Side-chain changes in a minibinder against a YceI-like protein

The binder covers a surface made of a short helix, the loops at either end of it, and neighbouring strand and loop segments. Leucine and aromatic side chains lie there among lysines and arginines, so the patch is both greasy and positively charged. It belongs to a lipid/polyisoprenoid-binding YceI-like domain-containing protein from Flavobacteriaceae, and the binder is a 64-residue miniprotein with three helices.

Target sequence: MKNHFILFFVLLPTFWISAQNVTITTAKITFEFPSKNVKGTIGGFESTSKIDWENPSNSVFQGSVESATLDTNNGLRNWSLRSSRYFSTKTYPRISFTSKEVRKKGNTWVVLGDLTLKGIKKPFRIDFEQTNGKLKGRGELYSSDFNIKIKKQREDNLVLVYFELEIAK

Starting binder sequence: SSGDAADDAELERLLRELLQFLLNPGDPENEDDIEFMGELAKESGNPKLYKMYLRFAREARARQ

Predicted structure:
């Protein structure tokens, strides 16, 4: 006759939240305006992003750039685009993004958030590929959605945005 | 008189590229962009740029 004692222990859920806060150190941000075959860069990057490699859904992407640093490789065009007719960079000195949802599948990240451009906040999606501690991203916007009308038809105001983010180890 | 020819050619190239960026072939609304460019050229305080603008504006209007 064998007696078994079942040890009853109460497992209290101790939730230890470890913030694996890897920061973004540098960024290269480029853009294209395909309808007119114009390419450019934008700088003055600042970031308070907190990236969690172990739990990507806990990551926060948050950063901004200086609108006046836009460079289309044409000083007259840059001056025109900085005016109140377009980017109005004196009134709106920063273009910013704040994530709301981050998903990762394999090496692909989908970051959903809000882009604020010319004081107008709109949903914005960035798709990143992770390689060797880098995130290479792509997003799309229509400049006319932010009252920056270069072309009459909305579809012709497409802007493709590319991100190359370096991450601290 | 020819010492600034390279600078003038560069300024003309930049202005032509800007107009090609802003203007749409056959669009009657081009006039608003042409007028905007005139205001910028005037604000620049650069008489050479303004004269180039006036020439390009006439050419652009003639194509409409």
């Amino acid at each position: 006759m064998k007696n078994h004692f079942i040890l009853f222990f109460v497992l209290l859920p101790t939730f230890w939240i470890s913030a694996q806060n890897v920061t973004i150190t540098t960024a290269k941000i480029t853009f294209e305006f395909p309808s007119k075959n114009v390419k450019g860069t934008i700088g003055g990057f600042e970031s308070t992003s907190k990236i969690d490699w172990e739990n990507p859904s806990n990551s926060v992407f948050q950063g901004s750039v200086e609108s006046a640093t836009l460079d289309t490789n044409n000083g007259l065009r840059n001056w025109s685009l900085r005016s109140s007719r377009y980017f109005s960079t004196k009134t709106y000195p920063r273009i910013s993004f704040t994530s709301k949802e981050v998903r990762k599948k394999g090496n692909t990240w989908v970051v959903l958030g809000d882009l604020t451009l010319k004081g107008i906040k709109k949903p914005f999606r960035i798709d990143f590929e992770q390689t060797n501690g880098k995130l290479k991203g792509r997003g799309e916007l229509y400049s006319s959605d932010f009252n920056i009308k270069i072309k009459k038809q909305r579809e012709d105001n497409l802007v493709l945005v590319y991100f190359e983010l370096e991450i601290a180890k | 008189s020819s010492g600034d020819a390279a600078d003038d050619a560069e300024l003309e190239r930049l202005l032509r590229e800007l107009l090609q960026f802003l203007l749409n072939p056959g669009d009657p609304e081009n006039e608003d962009d042409i007028e905007f460019m005139g205001e910028l050229a005037k604000e620049s305080g650069n008489p050479k740029l303004y004269k180039m603008y006036l020439r390009f504006a006439r050419e652009a209007r003639a194509r409409q």

All structures and effects on binding described here are computed predictions, not laboratory measurements. Each candidate makes one change to the working design, meaning the best sequence so far, and is compared with it.

1. L18F changes a leucine in the binder's first helix that rests against Leu76, Arg77 and Ser80 of the target helix. Predicted binding is sharply reduced, and Leu18 stays. The phenylalanine reaches the same residues, while the binder's Phe36 loses contact with target Ser83. The larger, flat ring probably fits this spot poorly and disturbs the seating of the nearby second helix.

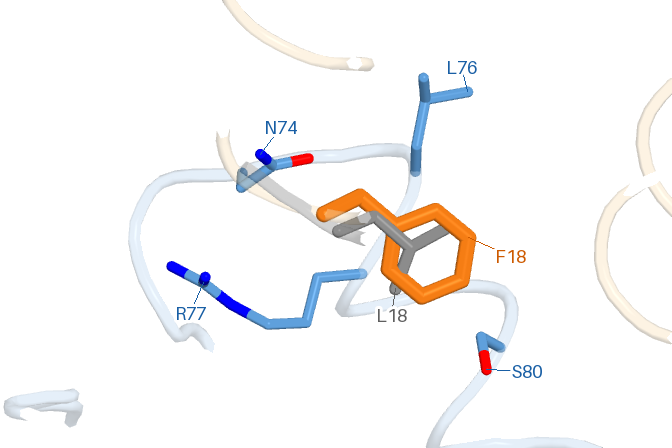
The L18F change, with the old side chain in gray, the new one in orange, and target Asn74, Leu76, Arg77 and Ser80 in blue. Here and below, any dashes link polar atoms that lie close in one sampled model; some don't hold up in repeat predictions, and the text doesn't count them.

2. At the end of the same binder helix, L22M replaces a leucine that lies against target Tyr86. This candidate is predicted to bind worse and is set aside. Methionine still meets Tyr86, so the contacts alone do not explain the loss. A compact, branched leucine may suit the ring better than a long, flexible chain, which costs more to hold in place.

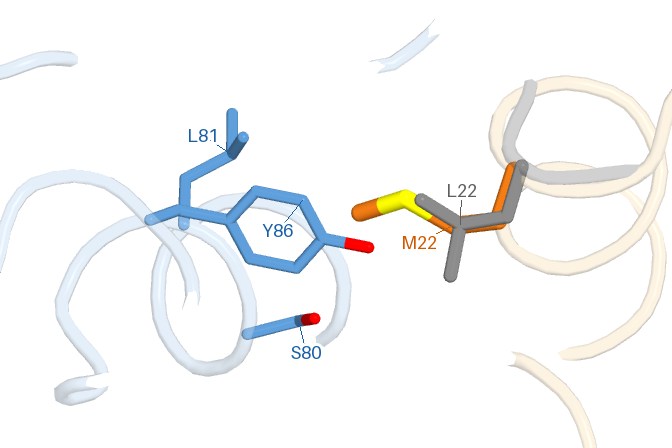
The L22M change beside target Ser80, Leu81 and Tyr86.

3. L14Q alters a first-helix leucine that touches target Asn74 and Leu76 and hydrogen-bonds to Asn74 through its own backbone. The modelled interaction gets stronger, and Gln14 enters the working design. Glutamine preserves those contacts and adds a hydrogen bond to the backbone of target Leu76. That bond is the likely source of the gain: the methylene groups can still pack, while the amide engages a main-chain group that a leucine side chain cannot satisfy.

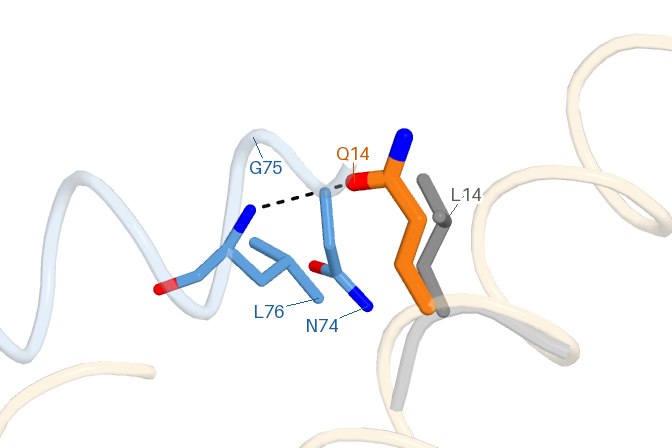
The L14Q change with target Asn74, Gly75 and Leu76.

4. Q14T puts threonine in place of that glutamine, which contacts target Asn74 and Leu76 and bonds to the Leu76 backbone. The change is predicted to be strongly deleterious, so Gln14 remains. Threonine keeps the other contacts but loses the bond to Leu76, and the binder's Leu18 parts from target Ser80. Polarity alone seems insufficient here. Threonine is probably too short to reach the target backbone, and its beta branch is also less comfortable in a helix.

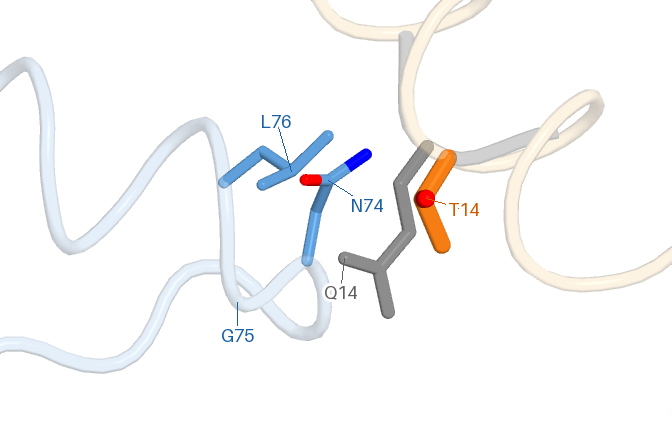
The Q14T change with target Asn74, Gly75 and Leu76.

5. In the binder's second helix, D33R reverses the charge of an aspartate that forms a salt bridge with target Arg85. Predicted binding is improved, and the working design now carries Arg33 along with Gln14. The new arginine sits close to the similarly charged Arg85. Meanwhile, binder Phe21 loses contact with target Phe33, and binder Asn24 loses its hydrogen bond to target Lys151. These contacts do not account for the improvement, though arginine's length may let it reach partners unavailable to aspartate.

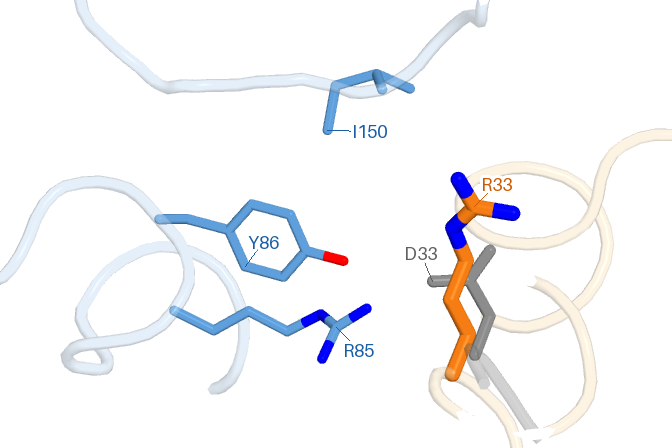
The D33R change near target Arg85, Tyr86 and Ile150.

6. D7A removes a carboxylate early in the binder's first helix, where Asp7 has no consistent contact with the target. The change is predicted to be neutral and is not kept. Alanine likewise has no regular partner on the target. A salt bridge appears elsewhere, between binder Asp32 and target Arg85, without evident benefit.

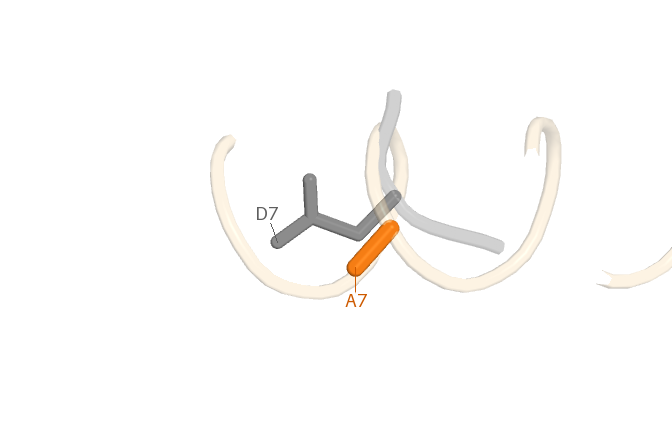
The D7A change, with no target residue near enough to be drawn.

7. S44W places a large aromatic group in the second helix, where the binder's serine touches target Trp79. Predicted binding is essentially unchanged, and the working design keeps Ser44. The tryptophan contacts both Leu76 and Trp79 of the target, and binder Asp32 pairs with target Arg85, but binder Leu11 loses its contact with Leu76. The ring may simply exchange one way of covering Leu76 for another.

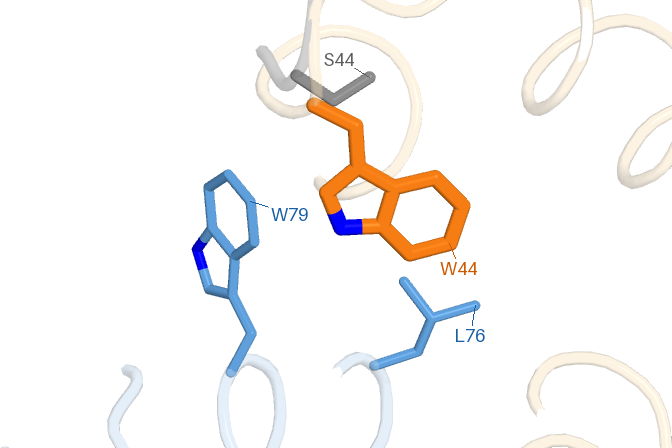
The S44W change beside target Leu76 and Trp79.

8. L11I swaps the binder's Leu11, which leans on target Leu76 from the first helix, for its isomer. This candidate is predicted to bind about as well as the working design, which stays as it is. Isoleucine only grazes Leu76. Since loosening the contact costs so little, it is probably a minor part of the interface.

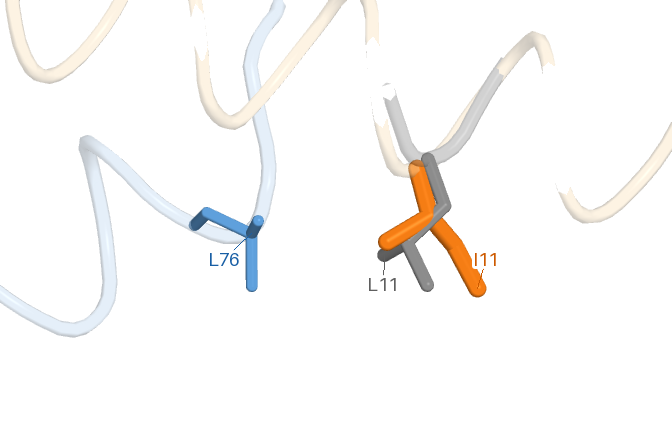
The L11I change next to target Leu76.

9. In the binder's third helix, L49W enlarges another leucine in contact with target Leu76. The modelled interaction holds about level, and Leu49 is retained. Tryptophan meets the same target residue, while target Ser80 gains a contact with binder Phe36 and loses one with binder Leu18. There appears to be room for bulk at this position, but no new partner to reward it.

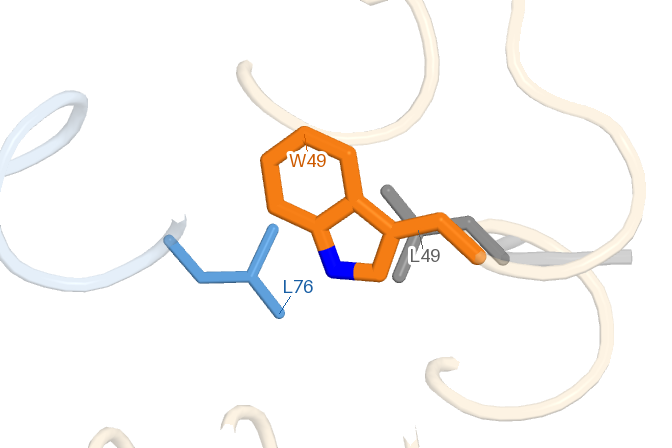
The L49W change next to target Leu76.

10. M37I changes a methionine in the binder's second helix that makes no persistent contact with the target. The change is predicted to be beneficial, and Ile37 joins Gln14 and Arg33 in the working design. Isoleucine does not engage the target either, but binder Phe36 gains contact with target Ser80, and binder Leu15 comes away from target Leu76. The effect is presumably indirect. A stiffer, branched side chain may adjust how the binder's helices sit together and present their interface residues.

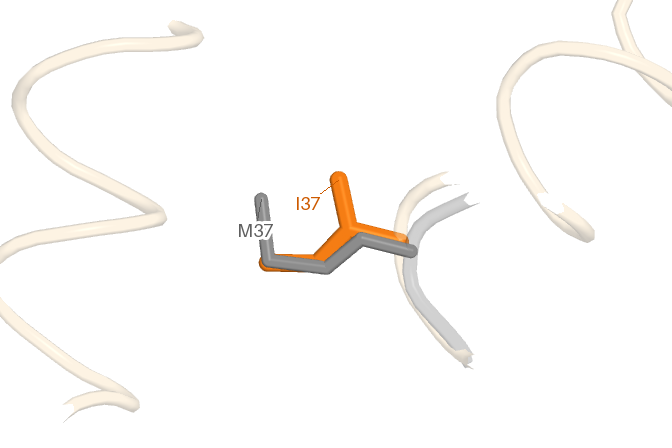
The M37I change, with no target residue within drawing distance.

11. L22K substitutes lysine for the binder leucine that lies against target Tyr86. Predicted binding is greatly reduced, and Leu22 stays. The variant cannot be placed reliably on the target, so its contacts are unknown. A flexible, positively charged chain is probably a poor substitute for nonpolar packing on an already basic surface. Taken with the methionine result, this suggests a preference for leucine's compact shape as well as its hydrophobicity.

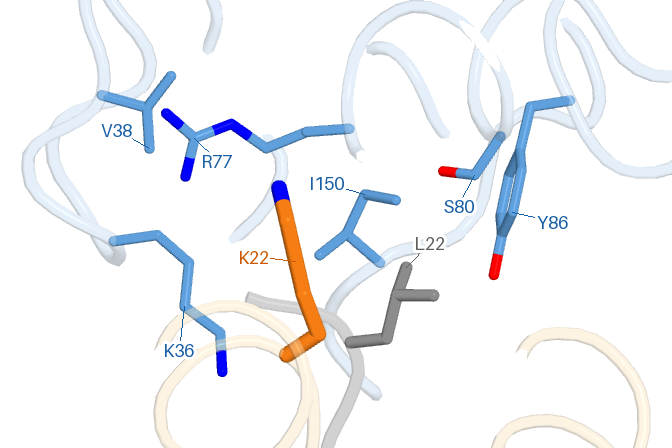
The L22K variant laid onto the working design's pose, with target Lys36, Val38, Arg77, Ser80, Tyr86 and Ile150.

12. E43A trims a second-helix glutamate that rests against target Trp79. There is no appreciable shift in predicted binding, and Glu43 is left in place. Alanine still touches the tryptophan, which suggests that the part of the side chain nearest the backbone suffices and the carboxylate adds little.

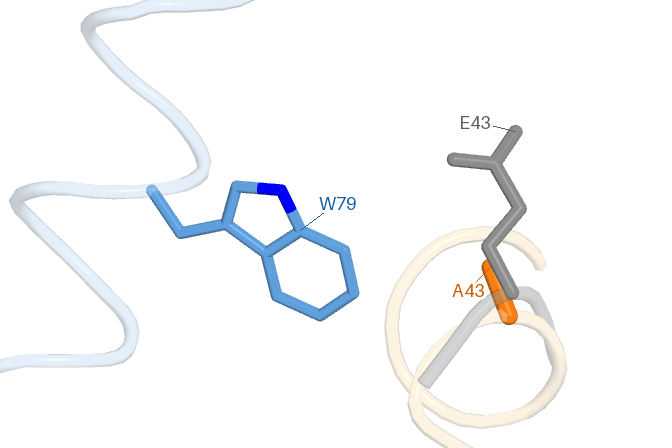
The E43A change beside target Trp79.

13. D7A is now made in the design that contains Ile37, where binder Asp7 still lacks a regular target partner. Once more the change is predicted to be neutral, and it is not adopted. Ala7 makes no lasting contact, the salt bridge between binder Asp32 and target Arg85 appears again, and binder Gln14 loses a hydrogen bond to the backbone of target Gly75. These differences may offset each other, or both may be too small to matter.

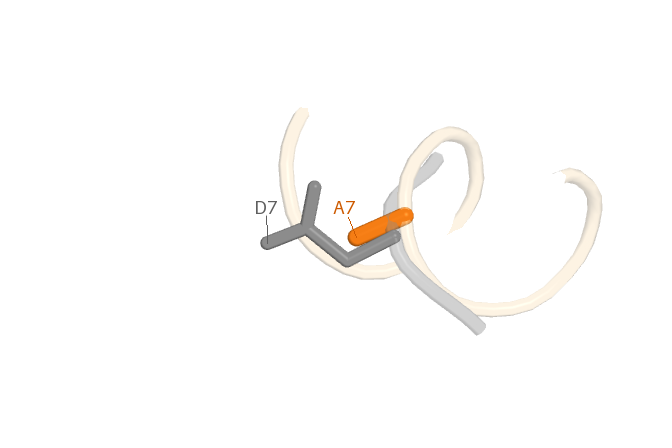
The D7A change in the Ile37 design, with no target residue close enough to show.

14. Q20D introduces an acid in the first helix, where the backbone of binder Gln20 hydrogen-bonds to target Lys36. The modelled interaction is about as strong as before, so Gln20 stays. Aspartate keeps that bond, and binder Phe21 regains contact with target Phe33. No salt bridge to Lys36 appears. Because the bond comes from the binder's main chain, the identity of this side chain probably matters little.

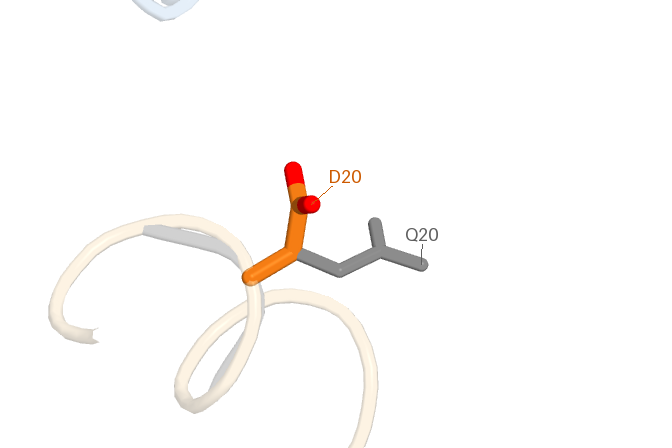
The Q20D change, with no target residue near enough to be drawn.

15. E29D shortens a glutamate in the binder's second helix that forms a salt bridge with target Lys149. Predicted binding is effectively unchanged, and the working design retains Glu29. Aspartate loses the bridge and finds no stable contact in its place. The ion pair seems to contribute little, as is common where water competes for surface charges.

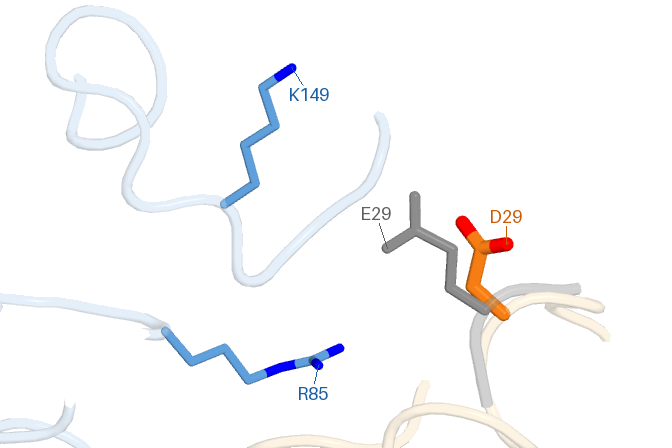
The E29D change near target Arg85 and Lys149.

16. F21Y adds a hydroxyl to the binder's Phe21, which nestles among target Lys36, Val38, Arg77, Leu81 and Ile150 and bonds to Lys36 through its backbone. The candidate is predicted to bind far worse, and Phe21 is kept. Tyrosine touches the same residues plus target Phe33, but the backbone bond to Lys36 is gone. Binder Gln14 loses its backbone bond to target Asn74, and binder Arg33 loses both its packing and its hydrogen bond with target Ile150, although binder Asn24 gains contact with target Lys151. The hydroxyl is probably costly to bury in this largely nonpolar pocket, and making room for it may shift the binder across the whole site.

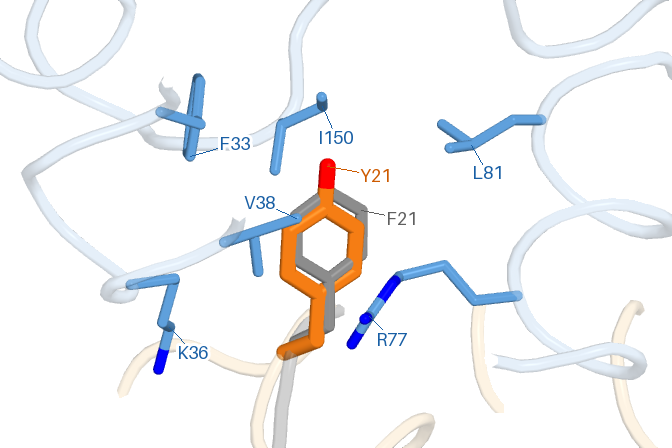
The F21Y change among target Phe33, Lys36, Val38, Arg77, Leu81 and Ile150.

The best design of the series is candidate 10, which combines L14Q, D33R and M37I. It is predicted to bind far better than the starting sequence, and its interface is modelled with confidence.

Final binder sequence: SSGDAADDAELERQLRELLQFLLNPGDPENEDRIEFIGELAKESGNPKLYKMYLRFAREARARQ

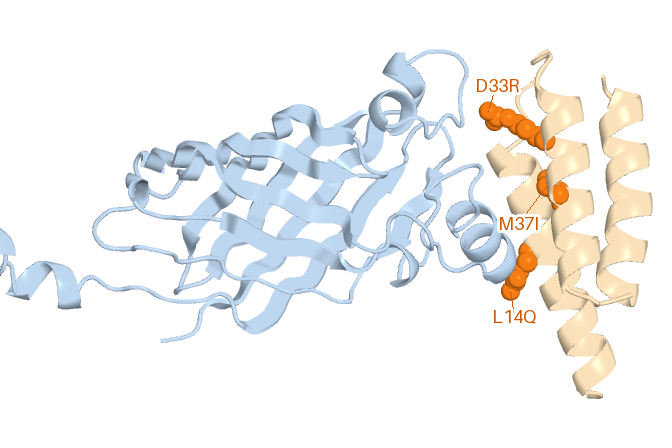
The whole final complex, with the target in pale blue, the binder in pale orange, and the side chains changed by L14Q, D33R and M37I as orange spheres.

Against this target, the predictions favor a closely fitted nonpolar centre on the binder's first helix. Leu18 lies on the target helix, Phe21 occupies the pocket around target Val38, Leu81 and Ile150, and Leu22 meets target Tyr86. Every substitution tried at these positions reduces predicted binding, so the things to avoid are an aromatic ring at 18, an added hydroxyl at 21, and a flexible or positively charged chain at 22. The binder's Phe36 and Leu40 extend the packing over the stretch from target Trp79 to Tyr86, though neither is varied here.

Around that centre, the predictions favor long polar side chains that can reach the target's main chain. In the final model, binder Gln14 bonds to the backbone of target Gly75 and Leu76, a role the shorter threonine does not fill. Binder Arg33 bonds to the backbone of target Lys149 and Ile150 and lies against Ile150, which may outweigh its closeness to target Arg85. Away from direct contact, isoleucine is preferred to methionine at binder position 37. Extra bulk at binder positions 44 and 49 brings no predicted gain, and the changes tried at 7, 11, 20, 29 and 43 are about neutral. Despite the site's positive charge, modelled binding appears to depend more on nonpolar fit and backbone hydrogen bonds than on salt bridges.